# Substitutions in a minibinder against a bacterial DUF2442 protein

The target is a bacterial DUF2442 domain-containing protein, and the sequence used may be only one domain of it.

Target sequence: MKIIEKYQEEIQDLAIKSAHYIGDFAIRISFSDGAEKLVDFKPFLNANNHPEIKKYEKEENFKQFKIMNGNLDWNDFELCFPFEDLYHNTILHEESSAIS

The site spans helices, loops and a little strand, and mixes aromatic side chains with acidic and polar ones. The binder is a helical protein of 94 residues.

Starting binder: SYVLERYGFKDAKELAELLKELSGGKYNELFDRAVRVIENPNSTYDDVRQVLKETKKVLDEEKGKSKLLERMLIIFLDVLREKMLAVRMRYINQ

In silico complex, binder last:
């Protein structure tokens, strides 16, 4: 869709405003539209064995996140998530969440 | 890609062509390489991270010049983050 100005005006300010580490690999994320999401990263970290992000299984490393261009980031894209996954709290992409 | 679909792009190439137009052709090689990384099922973690870093540098350089270009770059970064997720999924315990 090439008429982007209309959509940009409607979604222009959607971004992460703040993120607070709650403990136990959970982060409370506040969005520019007033939404707040408590995102639990532990299931993702436990399931993922990628060598470049394995260090984030240690809490002291996981806590070093920051907000970059309205999204969450660890160490210059070493660990990152699509914005929509954080906003909808769907970072695990599991089908079974509805039955648990 | 649900990021591309949400913003009405058919594929990553369509968004990259818009980025080329909006940037006056200044970063064409980067955008072409990023599309190849996105479309290649065998792209590595390092392949994706490199284009993420380079695209972020473009965003930083172009910040304050064109709001439309900035927004399309932010969307393109999210498409690349989706690709990074796909690369990471090759290492999930299931």
């Amino acid at each position: 869709m090439k008429i982007i100005e209309k959509y940009q005006e409607e979604i222009q300010d959607l971004a992460i405003k703040s993120a607070h580490y709650i403990g136990d690999f959970a982060i409370r994320i506040s969005f520019s539209d007033g939404a707040e999401k408590l995102v639990d990263f532990k299931p993702f970290l436990n399931a993922n064995n990628h060598p470049e992000i394995k260090k984030y299984e240690k809490e002291e490393n996981f806590k070093q996140f920051k907000i970059m261009n309205g999204n969450l980031d660890w160490n210059d894209f070493e660990l990152c998530f699509p914005f929509e996954d954080l906003y909808h709290n769907t970072i695990l992409h599991e089908e079974s969440s509805a039955i648990s | 890609s649900y990021v591309l679909e949400r913003y009405g792009f058919k594929d990553a190439k369509e968004l990259a062509e818009l980025l080329k137009e909006l940037s006056g052709g200044k970063y064409n090689e980067l955008f072409d390489r990023a599309v190849r990384v996105i479309e290649n099922p065998n792209s590595t973690y390092d392949d994706v991270r490199q284009v993420l870093k380079e695209t972020k540098k473009v965003l930083d350089e172009e910040k304050g010049k064109s709001k439309l270009l900035e927004r399309m770059l932010i969307i393109f970064l999210d498409v690349l983050r989706e690709k990074m997720l796909a690369v990471r999924m090759r290492y999930i315990n299931q």

All structures and effects are computed, and none is measured by experiment. Each variant is compared with the parent sequence, the best design up to that point.

## 1. R81K and I92L

This variant comes out behind in the prediction. In binder helix 5, Arg81 lies against target Asn71, Cys80, Phe81 and Pro82, whereas lysine trades Asn71 for Phe77. Binder Asp78 also loses its hydrogen bond to Asn71. In the binder's final loop, Leu92 keeps isoleucine's contacts with target Ala47 and Asn48.

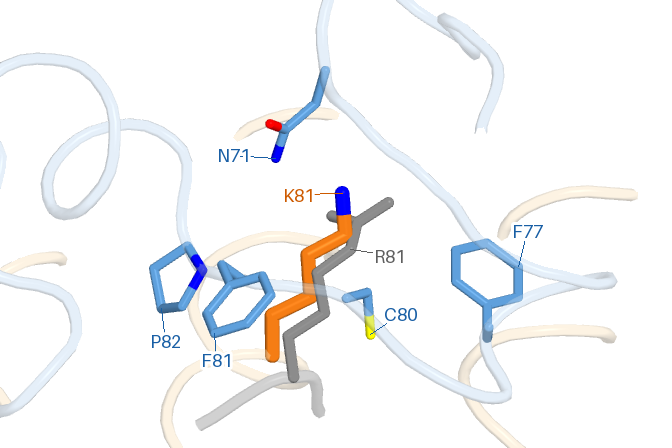
R81K with target Asn71, Phe77, Cys80, Phe81 and Pro82; close-ups show the old side chain in gray, the new in orange and the target in blue. Throughout, dashed lines are the polar contacts of just the one model drawn; the text counts only contacts that most of the models share.

## 2. R6K

R6K comes out level with the parent sequence. Lysine at this position in binder helix 1 preserves arginine's salt bridge to target Glu84, so either cation appears to serve.

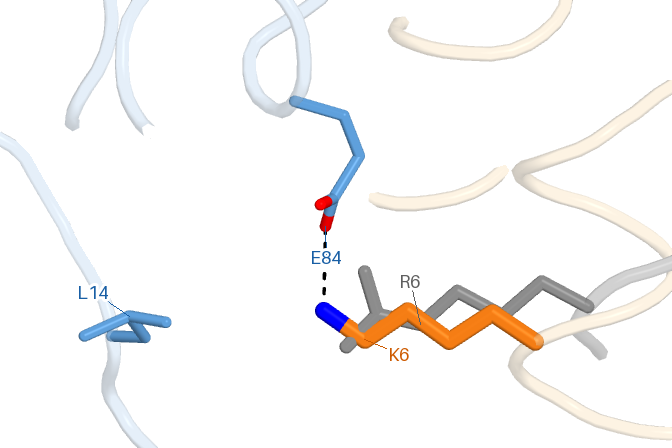
R6K with target Leu14 and Glu84.

## 3. R81H

With R81H, the prediction puts the binder behind. Histidine hydrogen-bonds to target Asn71 but misses Pro82, and binder Asp78 again loses its bond to Asn71. Arginine's long, flat-ended side chain may span this patch best while leaving that bond intact.

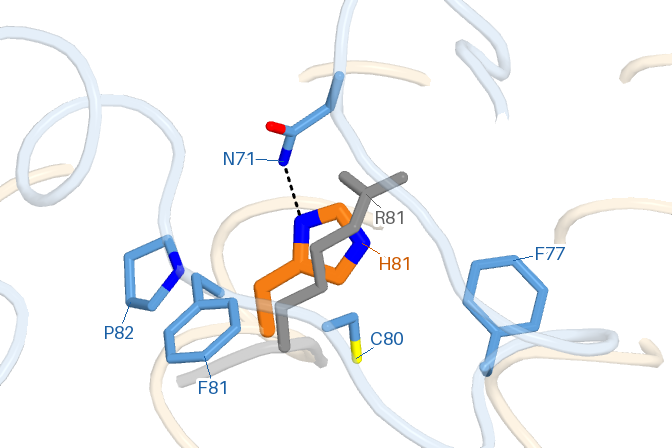
R81H with target Asn71, Phe77, Cys80, Phe81 and Pro82.

## 4. I92L

Alone, I92L leaves the prediction essentially unchanged. The two similar hydrophobic side chains both meet target Ala47 and Asn48. This points to R81K as the liability in variant 1.

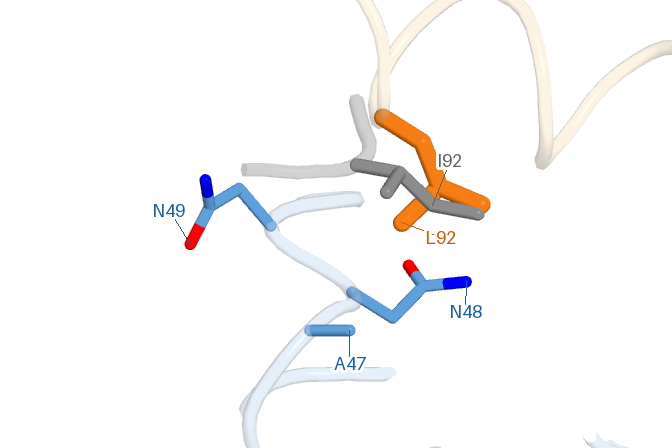
I92L with target Ala47, Asn48 and Asn49.

## 5. L59R

L59R comes out about even. Leucine and arginine in binder helix 4 both rest against target Asn69, and the added charge finds no partner.

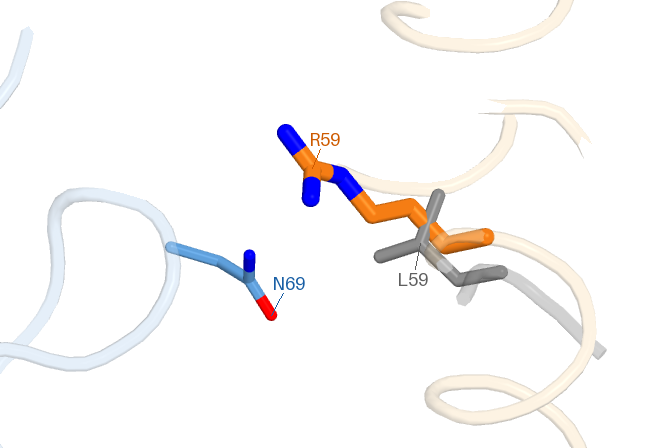
L59R with target Asn69.

## 6. D78L and I92S

The pair comes out far behind in the prediction. In helix 5, binder Asp78 hydrogen-bonds to target Asn71 and the Phe83 backbone. Leucine's side chain cannot do so, and it lies against Cys80 and Phe81 in a shifted pose. The small Ser92 has no persistent target contact. Either loss could contribute.

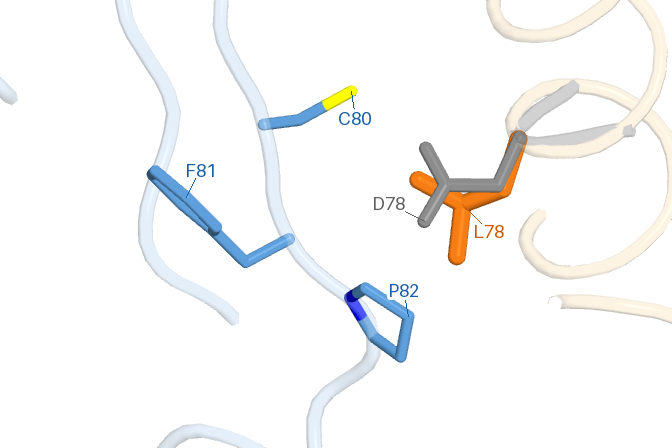
D78L with target Cys80, Phe81 and Pro82, the old binder overlaid on the new pose.

## 7. I75D

I75D comes out ahead in the prediction and becomes the parent sequence. Neither side chain at this helix 5 position touches the target consistently, so its contacts do not explain the gain. Elsewhere, binder Leu68 picks up target Tyr7.

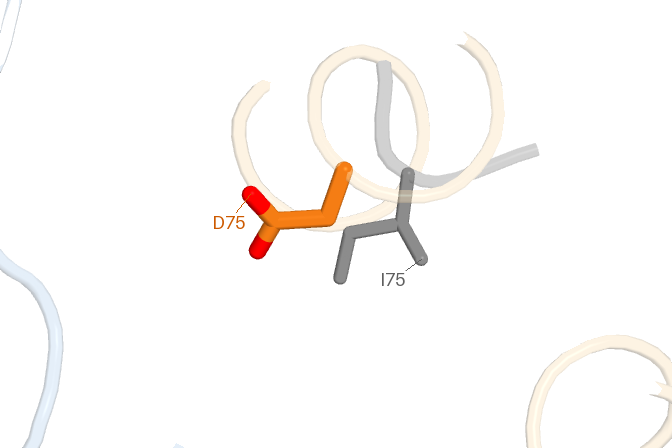
I75D, with no target residue close enough to be drawn.

## 8. R6Y

The prediction barely distinguishes R6Y from the parent sequence. Binder Arg6 now only grazes target Glu10 and Gln12, while tyrosine hydrogen-bonds to the Glu10 backbone and rests on Gln12. Positive charge seems dispensable here.

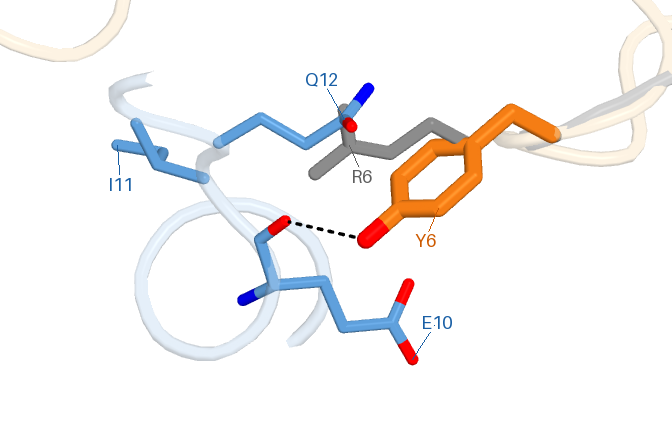
R6Y with target Glu10, Ile11 and Gln12.

## 9. E82M

E82M also comes out level. Methionine in binder helix 5 retains the contact with target Pro82 and removes a negative charge near target Glu84. Binder Arg81 loses Pro82, which may offset any relief of repulsion.

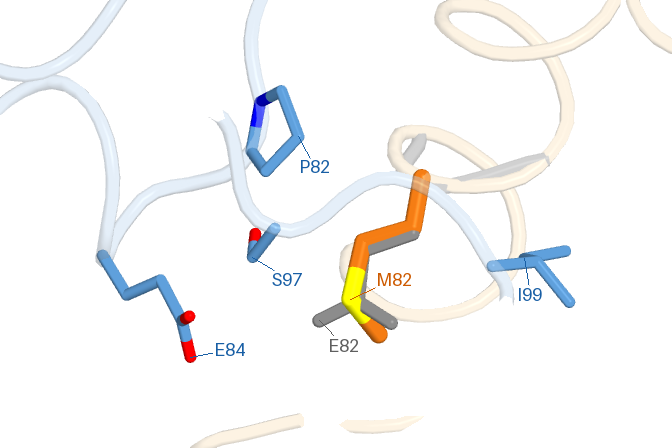
E82M with target Pro82, Glu84, Ser97 and Ile99.

## 10. D78F and I92W

Together these substitutions come out far behind. Binder Phe78 meets target Phe77, Cys80 and Phe81 but forfeits aspartate's hydrogen bonds, and Trp92 leaves Ala47 and Asn48 for Pro51. The pose shifts, parting binder Tyr45 from target His50, Glu52 and Glu78. As in variant 6, lost polar anchoring at 78 is a plausible cause, though position 92 changes too.

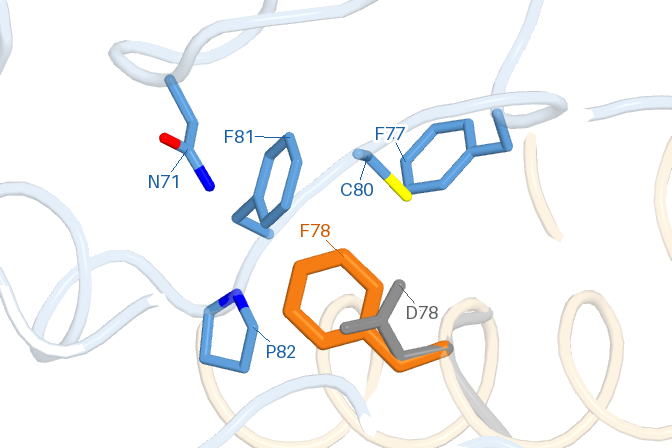
D78F with target Asn71, Phe77, Cys80, Phe81 and Pro82, the old binder overlaid on the new pose.

## 11. D78E and R88M

The prediction places this variant ahead, and both substitutions join I75D in the parent sequence. Binder Glu78 keeps the hydrogen bonds to target Asn71 and the Phe83 backbone. Further along helix 5, Met88 gives up arginine's bond to the target Cys80 backbone, keeps Phe44 and adds Ile53, while its own backbone bonds to Asn48. Binder Leu85 and Ile92 also gain Phe44. A better-filled hydrophobic patch may explain the gain, but neither substitution is tested alone.

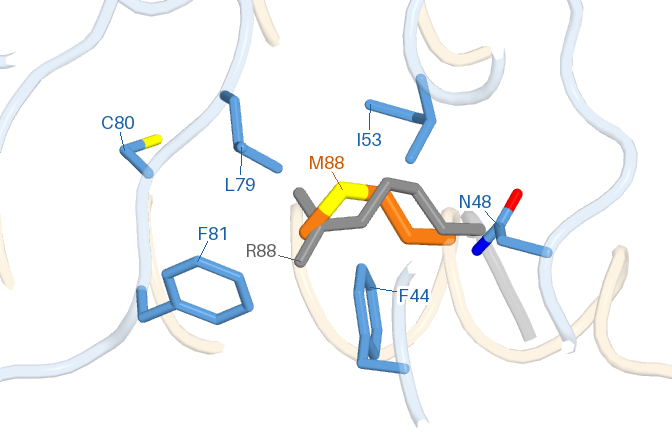
R88M with target Phe44, Asn48, Ile53, Leu79, Cys80 and Phe81.

## 12. L52Y and L85E

This combination falls far behind in the prediction. In binder helix 4, Tyr52 contacts target Phe77 as leucine does, but binder Leu77 loses that ring. In helix 5, Glu85 gains a hydrogen bond to target Ser96, yet abandons Phe44 and brings its charge near target Asp85. Repulsion and crowding are both possible, and their effects cannot be separated.

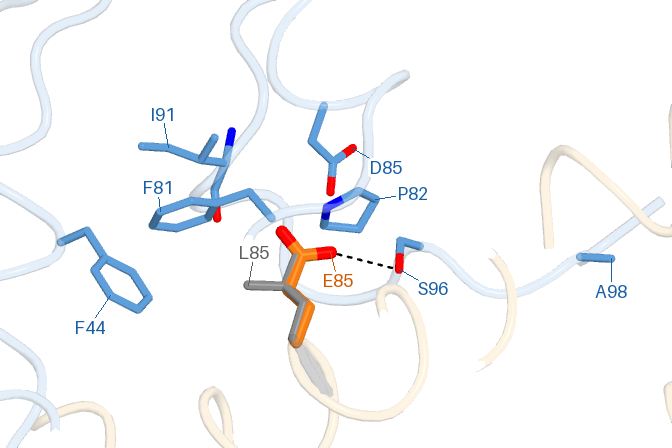
L85E with target Phe44, Phe81, Pro82, Asp85, Ile91, Ser96 and Ala98.

## 13. I92K

I92K comes out on a par with the parent sequence. Lysine keeps target Ala47 but loses Phe44 and Asn48, suggesting that these loop contacts matter little. That tolerance casts more suspicion on position 78 in variants 6 and 10.

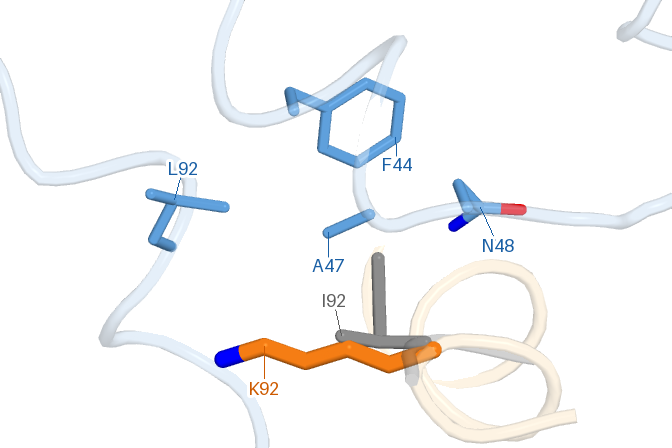
I92K with target Phe44, Ala47, Asn48 and Leu92.

## 14. R49H

R49H makes no clear difference to the prediction. In binder helix 4, histidine loses arginine's hydrogen bond to the target Asn75 backbone. It retains the bond to the Asp76 backbone and the contacts with Phe77 and Glu78, which apparently suffice.

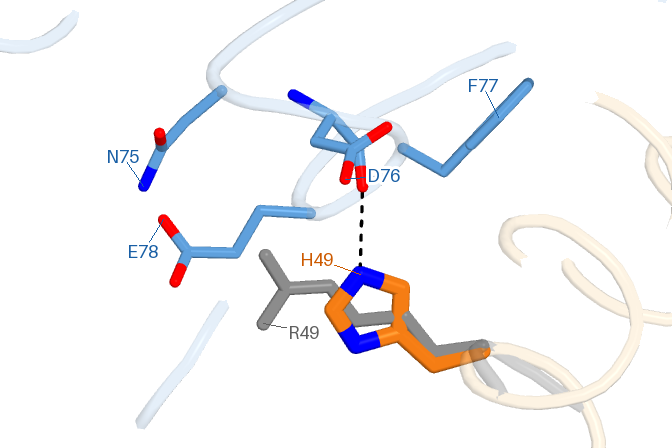
R49H with target Asn75, Asp76, Phe77 and Glu78.

## 15. D75V and L85Y

The variant comes out level. In the current parent sequence, binder Asp75 hydrogen-bonds to target Tyr7, a contact valine lacks. Tyr85 keeps target Phe44 and Pro82, adds Phe81 and Ala98, and bonds to the target Leu92 backbone. The changes may cancel, or each may matter little.

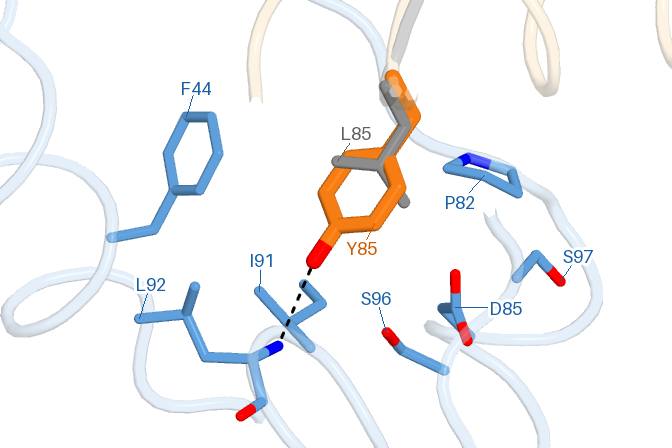
L85Y with target Phe44, Pro82, Asp85, Ile91, Leu92, Ser96 and Ser97.

## 16. D75V and E82N

These substitutions come out neither ahead nor behind. Binder Val75 again lacks the bond to target Tyr7, while Asn82 leaves target Pro82 to hydrogen-bond with Ser97. Both valine variants hold level, so the Tyr7 bond appears replaceable.

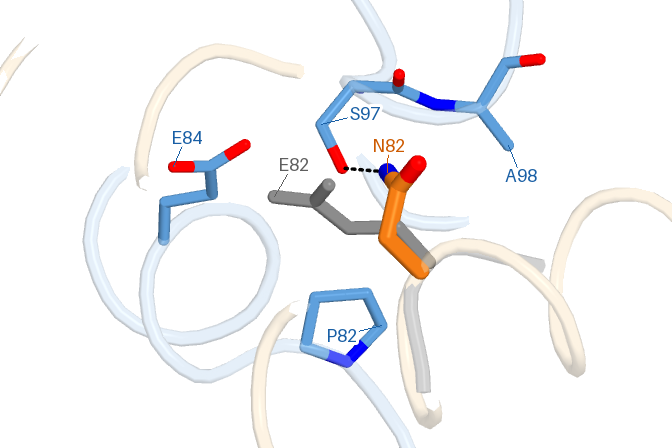
E82N with target Pro82, Glu84, Ser97 and Ala98.

## What the predictions favor

The best design is variant 11, carrying I75D, D78E and R88M. It comes out far ahead of the starting binder, with a confidently predicted interface.

Final binder: SYVLERYGFKDAKELAELLKELSGGKYNELFDRAVRVIENPNSTYDDVRQVLKETKKVLDEEKGKSKLLERMLIDFLEVLREKMLAVMMRYINQ

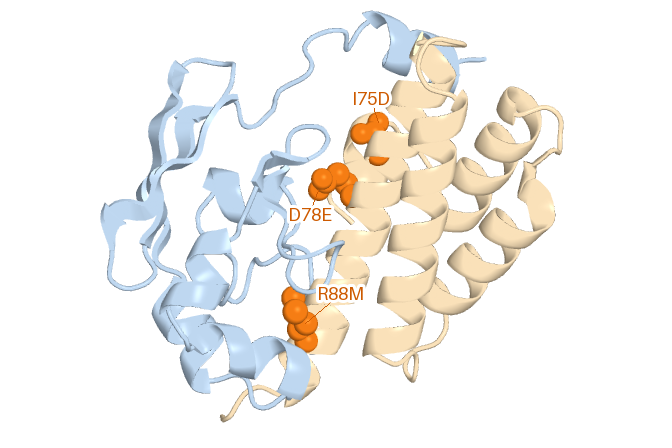
The final complex, with the target in pale blue, the binder in pale orange and the substituted side chains as orange spheres.

Binder helix 5 carries much of the modelled interface. The predictions favor a carboxylate at 78 that bonds to target Asn71 and the Phe83 backbone, with arginine at 81. They also favor uncharged, largely hydrophobic residues at 85 and 88, as in Leu85 and Met88 against target Phe44. Aspartate is preferred to isoleucine at 75, for unclear reasons.

In helix 4, binder Tyr45, Arg49, Leu52, Lys53 and Lys56 engage the target's Asp76–Glu78 loop, though only 49 and 52 are varied. Binder positions 6, 49, 59, 82 and 92 accept the single substitutions tried.

The predictions argue against lysine or histidine at 81. On evidence from paired substitutions only, they also argue against a hydrophobic residue at 78, and against tyrosine at 52 combined with an acid at 85, near target Asp85.